Substitutions at the interface between a nanobody and an actinomycete sigma24 factor

The surface covered by the nanobody on its target, an RNA polymerase sigma24 factor from Actinomycetes, was largely helical. Leucine and aromatic side chains formed a nonpolar patch, bordered by arginines and a short loop with accessible backbone groups. All structures and effects on binding described here were computed rather than measured, and they may be mistaken.

Target sequence: MRSDEDQDRRQFSEYFAARQDVVRRTAYLMCGDWHWADDLTQSAFIRLAAGWHRIRDPQAVDAFVRTCLVRAYLSETRRMWRRRERPVAEPPDVAGADDDAEAATRRVVFARALRQVPPRQRVTLVCRFYQGMDVAETAAVLGCSEGTVKSQTARGLATLREILGDAVTVAAPAWATEGSA

Starting nanobody: QVQLVESGGGLVQPGGSLRLSCAASGFDFEYSVMNWVRQPPGKGLEWVSGILAAVGFTTYADSVEGRFTIIRDNDKKMVYLQMTSLKTEDTAVYYCAKDKRDNLFAPRRLDNLESEGQGTQVTVSS

Here is the predicted structure of the unmutated complex.
Amino acid sequence: MRSDEDQDRRQFSEYFAARQDVVRRTAYLMCGDWHWADDLTQSAFIRLAAGWHRIRDPQAVDAFVRTCLVRAYLSETRRMWRRRERPVAEPPDVAGADDDAEAATRRVVFARALRQVPPRQRVTLVCRFYQGMDVAETAAVLGCSEGTVKSQTARGLATLREILGDAVTVAAPAWATEGSA
Amino acid sequence: QVQLVESGGGLVQPGGSLRLSCAASGFDFEYSVMNWVRQPPGKGLEWVSGILAAVGFTTYADSVEGRFTIIRDNDKKMVYLQMTSLKTEDTAVYYCAKDKRDNLFAPRRLDNLESEGQGTQVTVSS
């Protein structure tokens, strides 16, 4: 009894520590505001904690969190629409707040371009290429057809190409020291 | 079925240049994220660079940024790695890999990368 609860708590804590930064960055890419991204991240992990006992496959945990995050964002945007509020997006911090001025500049340019993509196309791109969801998974989470996911993906990428031009270097992800294993 | 065939490796002096090639088939190349990974002698796999073929968006590991350029040819379904200013630490077997989750914007996970070929040896030495 106590051993099972202790093991569950340790496993959840390890998962949270390993994934919280990626989930938070995913939220930011969708919403453009770090405070809102923190709230979305908290919401997704609260749902995971509540369902932790029912999830046995580590890959199912990742899928669950991805779904929770996207749906939390969509639910909040619908609520803001009904209140006639617009989501407030702040630009990324200026270069002085970052480690490398060149890398910071590339992150700012990409983040600004992504926010200029229409919201459904933006969320679709984030699902497909940041969260690693396939067309079917994305369609299920967004509540639309696979054909719609494919068309929104193509349009979103075309929009990004128009804003950024060809052969764009995206700011390198942190392929942390963990990637060497 | 996914097939990836690497070529173009060889022996080169420090400061030299080399271009690796990867012929791809058996999947939707245009909407895939293709990667180069490498295995230095006696070490594990290390991610080098990635590209989303449809739009040519690229990413690079810090250790190679500015020296390596990943390139694609959608018509020929080819990925290239143009390497310049080579260092002895670049010595490795280089593999072309498909990201089964198509991650481009997030940190790549090595367990998502599928290497299908034998790789191509790059040796940088005096």

Residues are numbered sequentially along each chain, without an antibody numbering scheme. Initially, binder Y31, L52 and V55 gathered around target L157, while binder F105 lay against target F110, F129, Y130 and V170. A script chose the substitutions, and each mutant was built on, and compared with, the best design so far.

The first mutant, T58Y with F105Y, ranked worse. Binder T58 had formed hydrogen bonds along target V168 to V170, and binder F105 had occupied the aromatic patch. The mutant could not be placed reliably, so its contacts were unknown. Either extra bulk at 58 or a hydroxyl in the nonpolar surroundings of 105 may have been responsible.

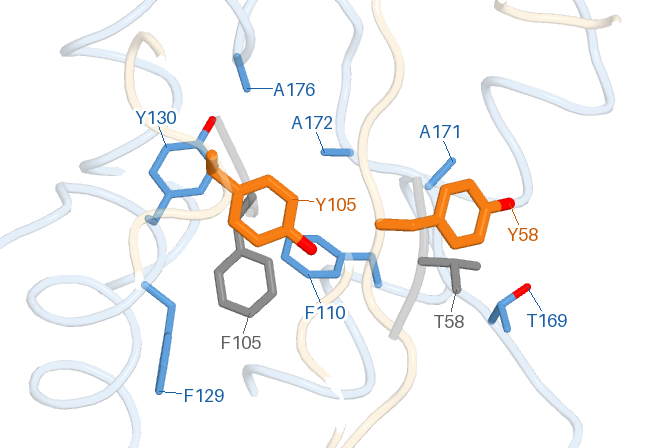
T58Y and F105Y near target F110, F129, Y130 and T169, with old side chains gray, new ones orange and target residues blue. Throughout, dashed lines are the polar contacts of just the one model drawn; some don't hold up in repeat predictions, and the text doesn't count them.

For L52H with N103F, the predicted effect was strongly negative. Binder L52 had bridged target F129 and L157, whereas binder N103 had only grazed target residues 129 to 132. No dependable binding geometry emerged. A polar imidazole plausibly suited the space between hydrophobic residues poorly, although the added phenylalanine could also have interfered.

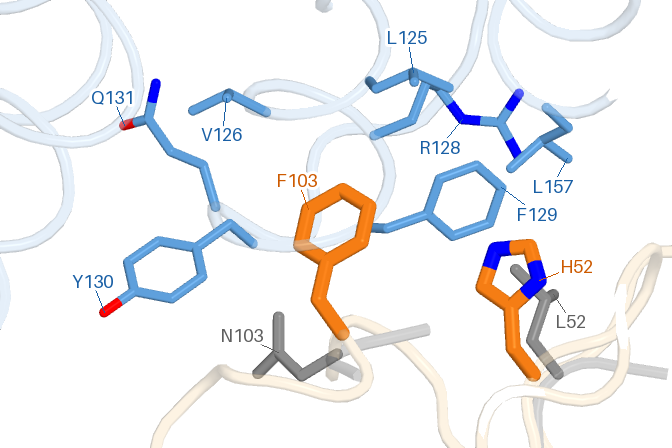
L52H and N103F, laid onto the earlier design's pose, near target F129, Y130 and L157.

The modelled interface improved with T58A and R109N, and both were carried forward. Binder A58 kept a backbone hydrogen bond with target V170 but gave up those with V168 and T169. Binder N109 made no lasting contact, whereas the arginine had stood close to the likewise positive target R19. The nanobody shifted, bringing its A54 against target L157 and its V55 against target L160. Reduced repulsion, the new seating, or both may have outweighed the lost bonds.

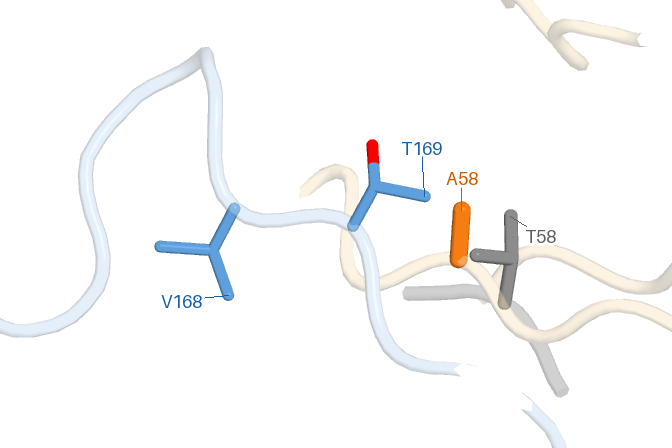
T58A beside target V168 and T169.

A54G combined with F57Y was inferior by the score. Binder A54 had touched target L157 and hydrogen-bonded through its backbone to target R161; glycine retained only a faint contact with R161. Binder Y57 kept target F110, exchanged V170 for L164 and bonded to the backbone of target R106. The accompanying shift put binder R72 near target R161, and this repulsion may have compounded the loss at 54.

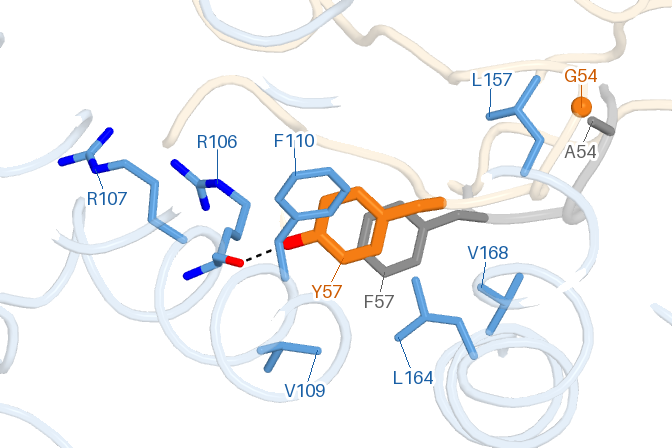
A54G and F57Y among target R106, F110, L157 and L164.

R101K with L104F also ranked worse. Binder R101 had made a salt bridge to target E137 and a hydrogen bond to the backbone of target G132, and lysine reproduced neither despite its equal charge. Binder F104 preserved the backbone bond with target F129 but rested on V170 instead of F110 and F129. Lost packing was a plausible cause, as was another approach of binder R72 to target R161.

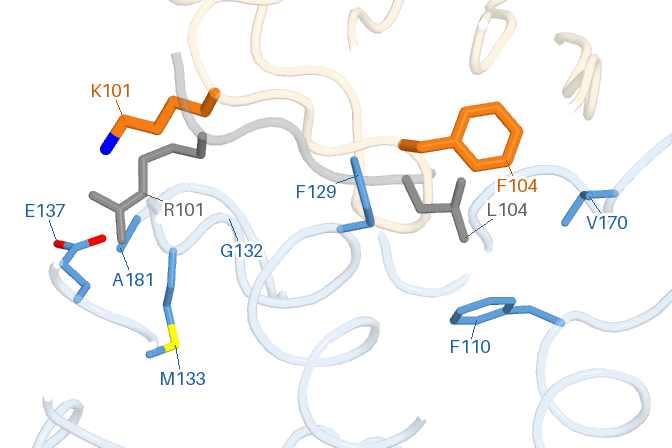
R101K and L104F with target F110, F129, G132, E137 and V170.

Introducing R101N and N103S left the ranking essentially unchanged, and the pair was not retained. Binder N101 still touched target G132, but the hydrogen bond and salt bridge disappeared, along with the repulsion from target R66. Binder S103 remained peripheral. Binder R108 meanwhile bonded to the G132 backbone and approached R66, perhaps inheriting both a benefit and a cost of the removed arginine.

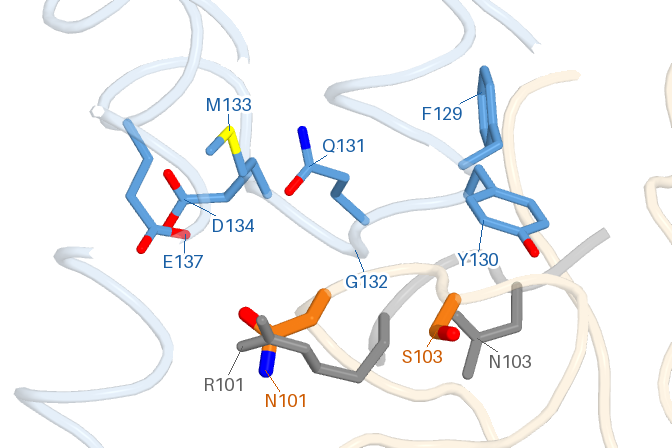
R101N and N103S beside target residues F129 to D134 and E137.

With V55W and R108H, the modelled interface deteriorated sharply. Binder V55 had nestled among target L157, L160 and R161, while binder R108 had only skimmed target Y130 and G179. The mutant's placement was uncertain. An indole too large for the valine's site seemed the likelier explanation, though the substitutions were not tested separately.

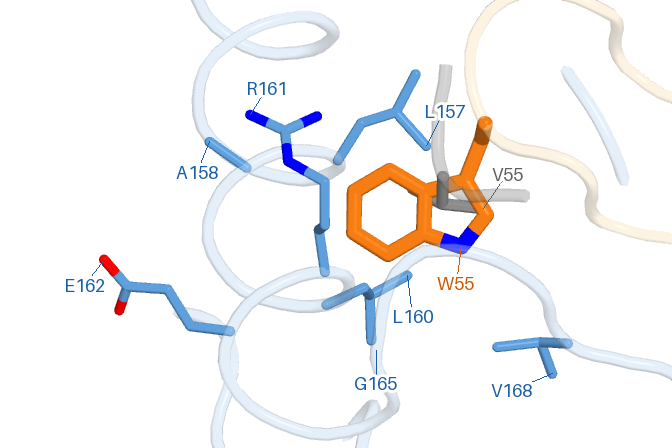
V55W among target L157, L160 and R161.

The predicted effect of D102F with R108S was neutral, and neither was kept. Although larger, binder F102 touched target F129 less than the aspartate had, and binder S108 had no stable partner. As the nanobody moved, its I71 and Q82 met target W175 and its F105 met target R107, while its L104 lost packing against F129. These gains and losses may have cancelled.

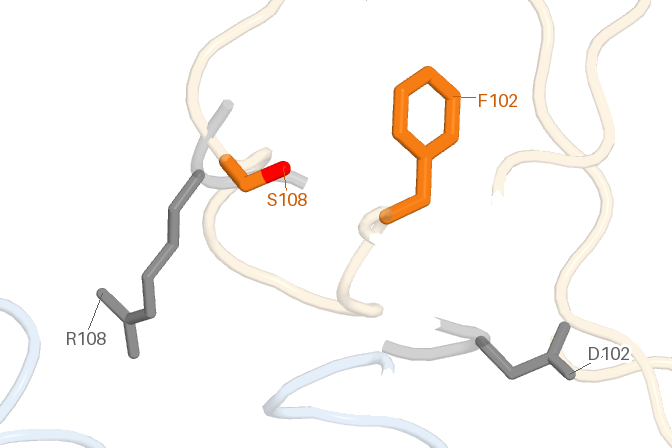
D102F and R108S, with the old binder laid onto the new pose and no target residue near enough to be drawn.

The mutant carrying N103I and L104V was inferior by the score. Binder I103 gained contact with target G132, and binder V104 retained the leucine's contacts with target F110 and F129, including the backbone hydrogen bond. The contacts therefore did not explain the decline.

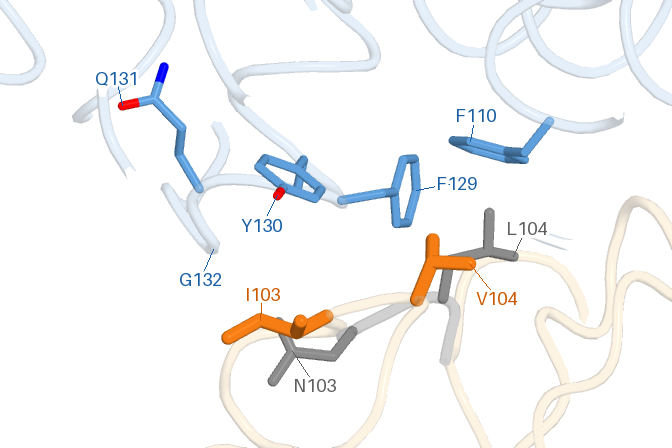
N103I and L104V near target F110, F129 and G132.

T59K with R108Y ranked far worse. Binder T59 had rested against target A172, and binder R108 had been marginal to the interface. No reliable arrangement was found for the mutant. A long, charged lysine at 59 or a rigid ring at 108 might have been hard to accommodate, but the sparse earlier contacts did not account for so large an effect.

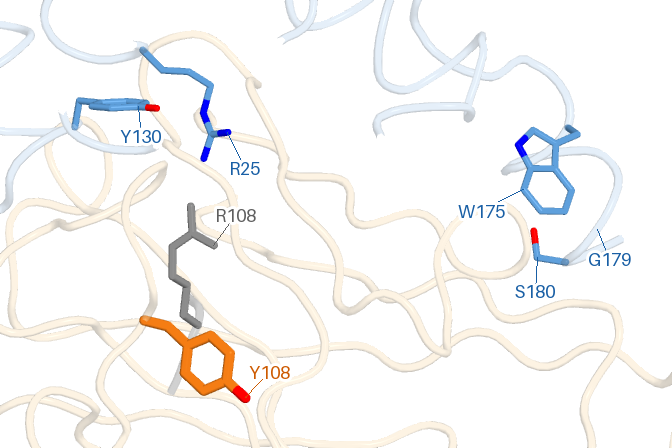
R108Y near target R25, Y130, W175 and G179.

The paired tryptophans of F57W and A58W had a large negative predicted effect. Binder F57 had lain against target F110 and V170, with the backbone of binder A58 bonded to V170. The new contacts could not be assigned with confidence, but adjacent indoles probably crowded a segment that approached the target closely.

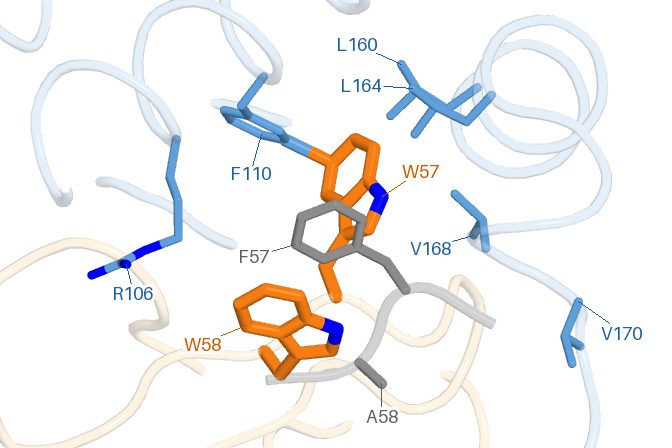
F57W and A58W among target R106, F110, L164 and V170.

R101N together with A106G was superior by the score and became the best design so far. Binder N101 lost the salt bridge to target E137 and avoided target R66, but this time kept the hydrogen bond to the backbone of target G132. Binder residue 106 made no persistent contact before or after. In the shifted complex, the backbone of binder A58 bonded to target R106, and binder I71 and F105 reached target W175 and R107, respectively. Since R101N had been neutral alongside N103S, glycine may have helped by letting the binder loop settle differently.

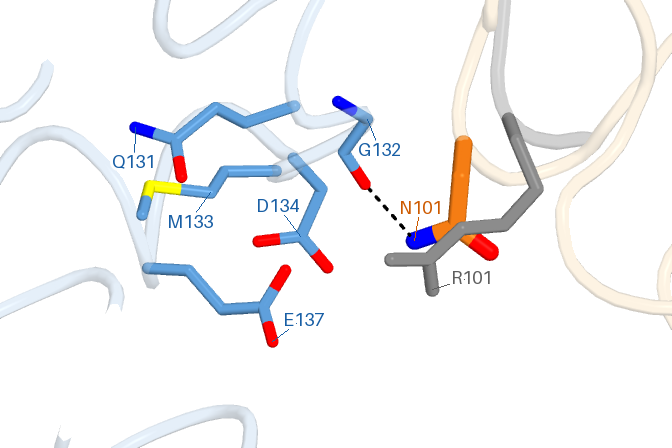
R101N beside target Q131, G132, M133, D134 and E137.

When L52H was paired with F57Y, the modelled interface deteriorated greatly. Binder H52 still lay between target F129 and L157, while binder Y57 kept target F110 and L164 but lost R106 and V109. The nanobody moved, breaking the salt bridge from its E30 to target R161 and bringing its R72 near that arginine. Binder Y31 also left target A154. Reaching the same neighbours with a more polar side chain was apparently insufficient to preserve the wider fit, although either substitution could have caused the movement.

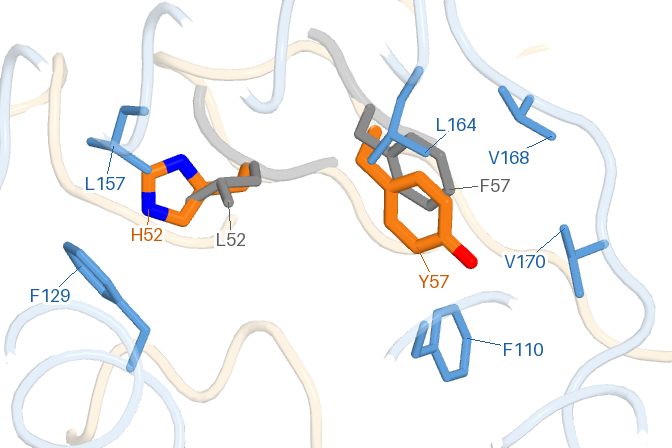
L52H and F57Y, with the old binder laid onto the new pose, near target F110, F129, L157 and L164.

N101Q with F105Q ranked about level with the best design so far and was not adopted. Binder Q101 touched target G132 without the hydrogen bond. Binder Q105 lost target R107 and F110 but stayed against Y130 and bonded to its backbone. That bond may have offset some lost packing, which included the contact of binder L52 with target L157.

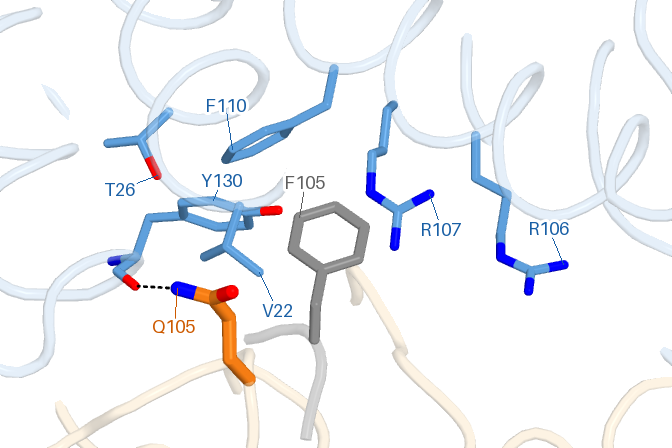
F105Q near target R107, F110 and Y130.

By the score, L104Y with F105I was markedly inferior. Binder L104 and F105 had together covered target R107, F110, F129 and Y130, secured by the backbone bond from 104 to F129. The model gave no trustworthy position for the mutant. A larger ring at 104 beside a side chain branched near the backbone may have distorted this stretch.

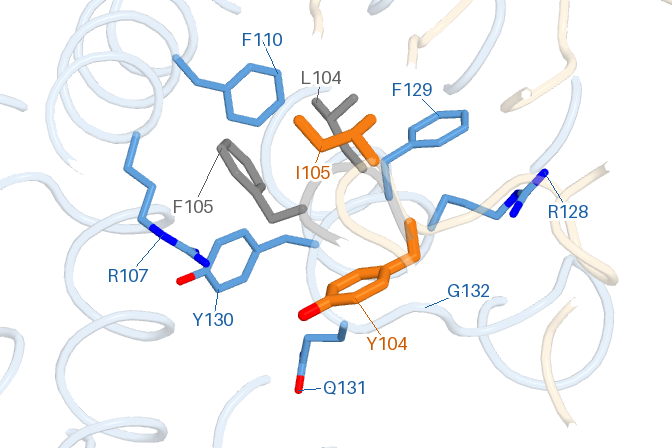
L104Y and F105I, laid onto the earlier design's pose, near target R107, F110, F129 and Y130.

For V55I with F105W, the predicted effect was positive, and both substitutions were retained. Binder I55 kept target L157, L160 and R161 as neighbours, and binder W105 kept target R107, F110 and Y130. Packing was lost between binder L104 and target F129, and between binder R19 and target W175. One or both larger side chains may have filled an existing site more completely.

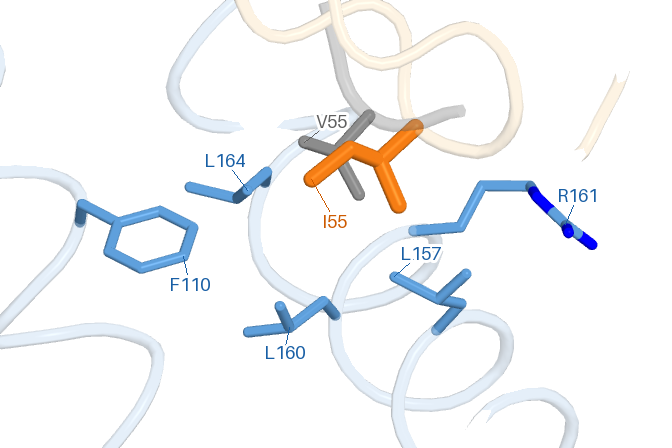
V55I among target L157, L160, R161 and L164.

The best design overall thus carried V55I, T58A, R101N, F105W, A106G and R109N, and it ranked far better than the starting nanobody, with a confidently predicted interface.

Final nanobody: QVQLVESGGGLVQPGGSLRLSCAASGFDFEYSVMNWVRQPPGKGLEWVSGILAAIGFATYADSVEGRFTIIRDNDKKMVYLQMTSLKTEDTAVYYCAKDKNDNLWGPRNLDNLESEGQGTQVTVSS

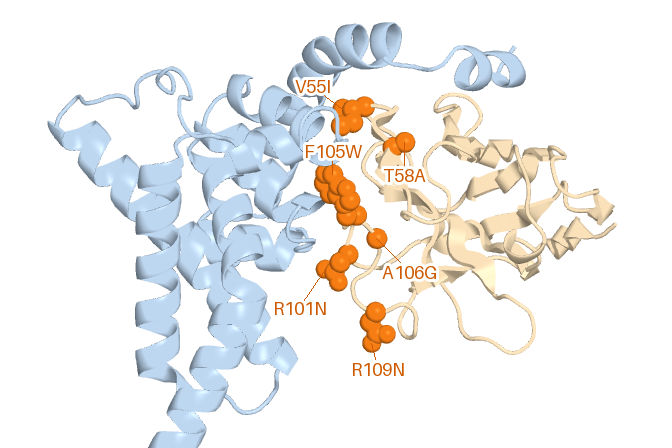
The whole final complex, with the target pale blue, the binder pale orange and side chains that differ from the start shown as orange spheres.

Taken together, the predictions favored closely fitted hydrophobic side chains over the target's nonpolar patch. Binder Y31, L52, A54 and I55 surrounded target L157, while binder F57, L104 and W105 gathered around target F110. The preferred residues were leucine at binder positions 52 and 104, phenylalanine at 57 and a moderately sized aliphatic residue at 55. Tryptophan suited 105, although glutamine was tolerated in one pairing. Small residues at 58 and 106 and neutral ones at 101 and 109 accompanied improvements.

Around this core, the favored design made salt bridges from binder E30, E65 and D102 to target R161, R106 and R128, respectively, and hydrogen bonds from binder L104 and N101 to the target backbone at F129 and G132. Because substitutions came in pairs, individual preferences remained inferences. Within that limit, the predictions favored avoiding histidine at binder position 52, tyrosine or tryptophan at 57 and 58, tryptophan at 55, the replacements tried for L104, and any shift that brought a binder arginine close to target R161.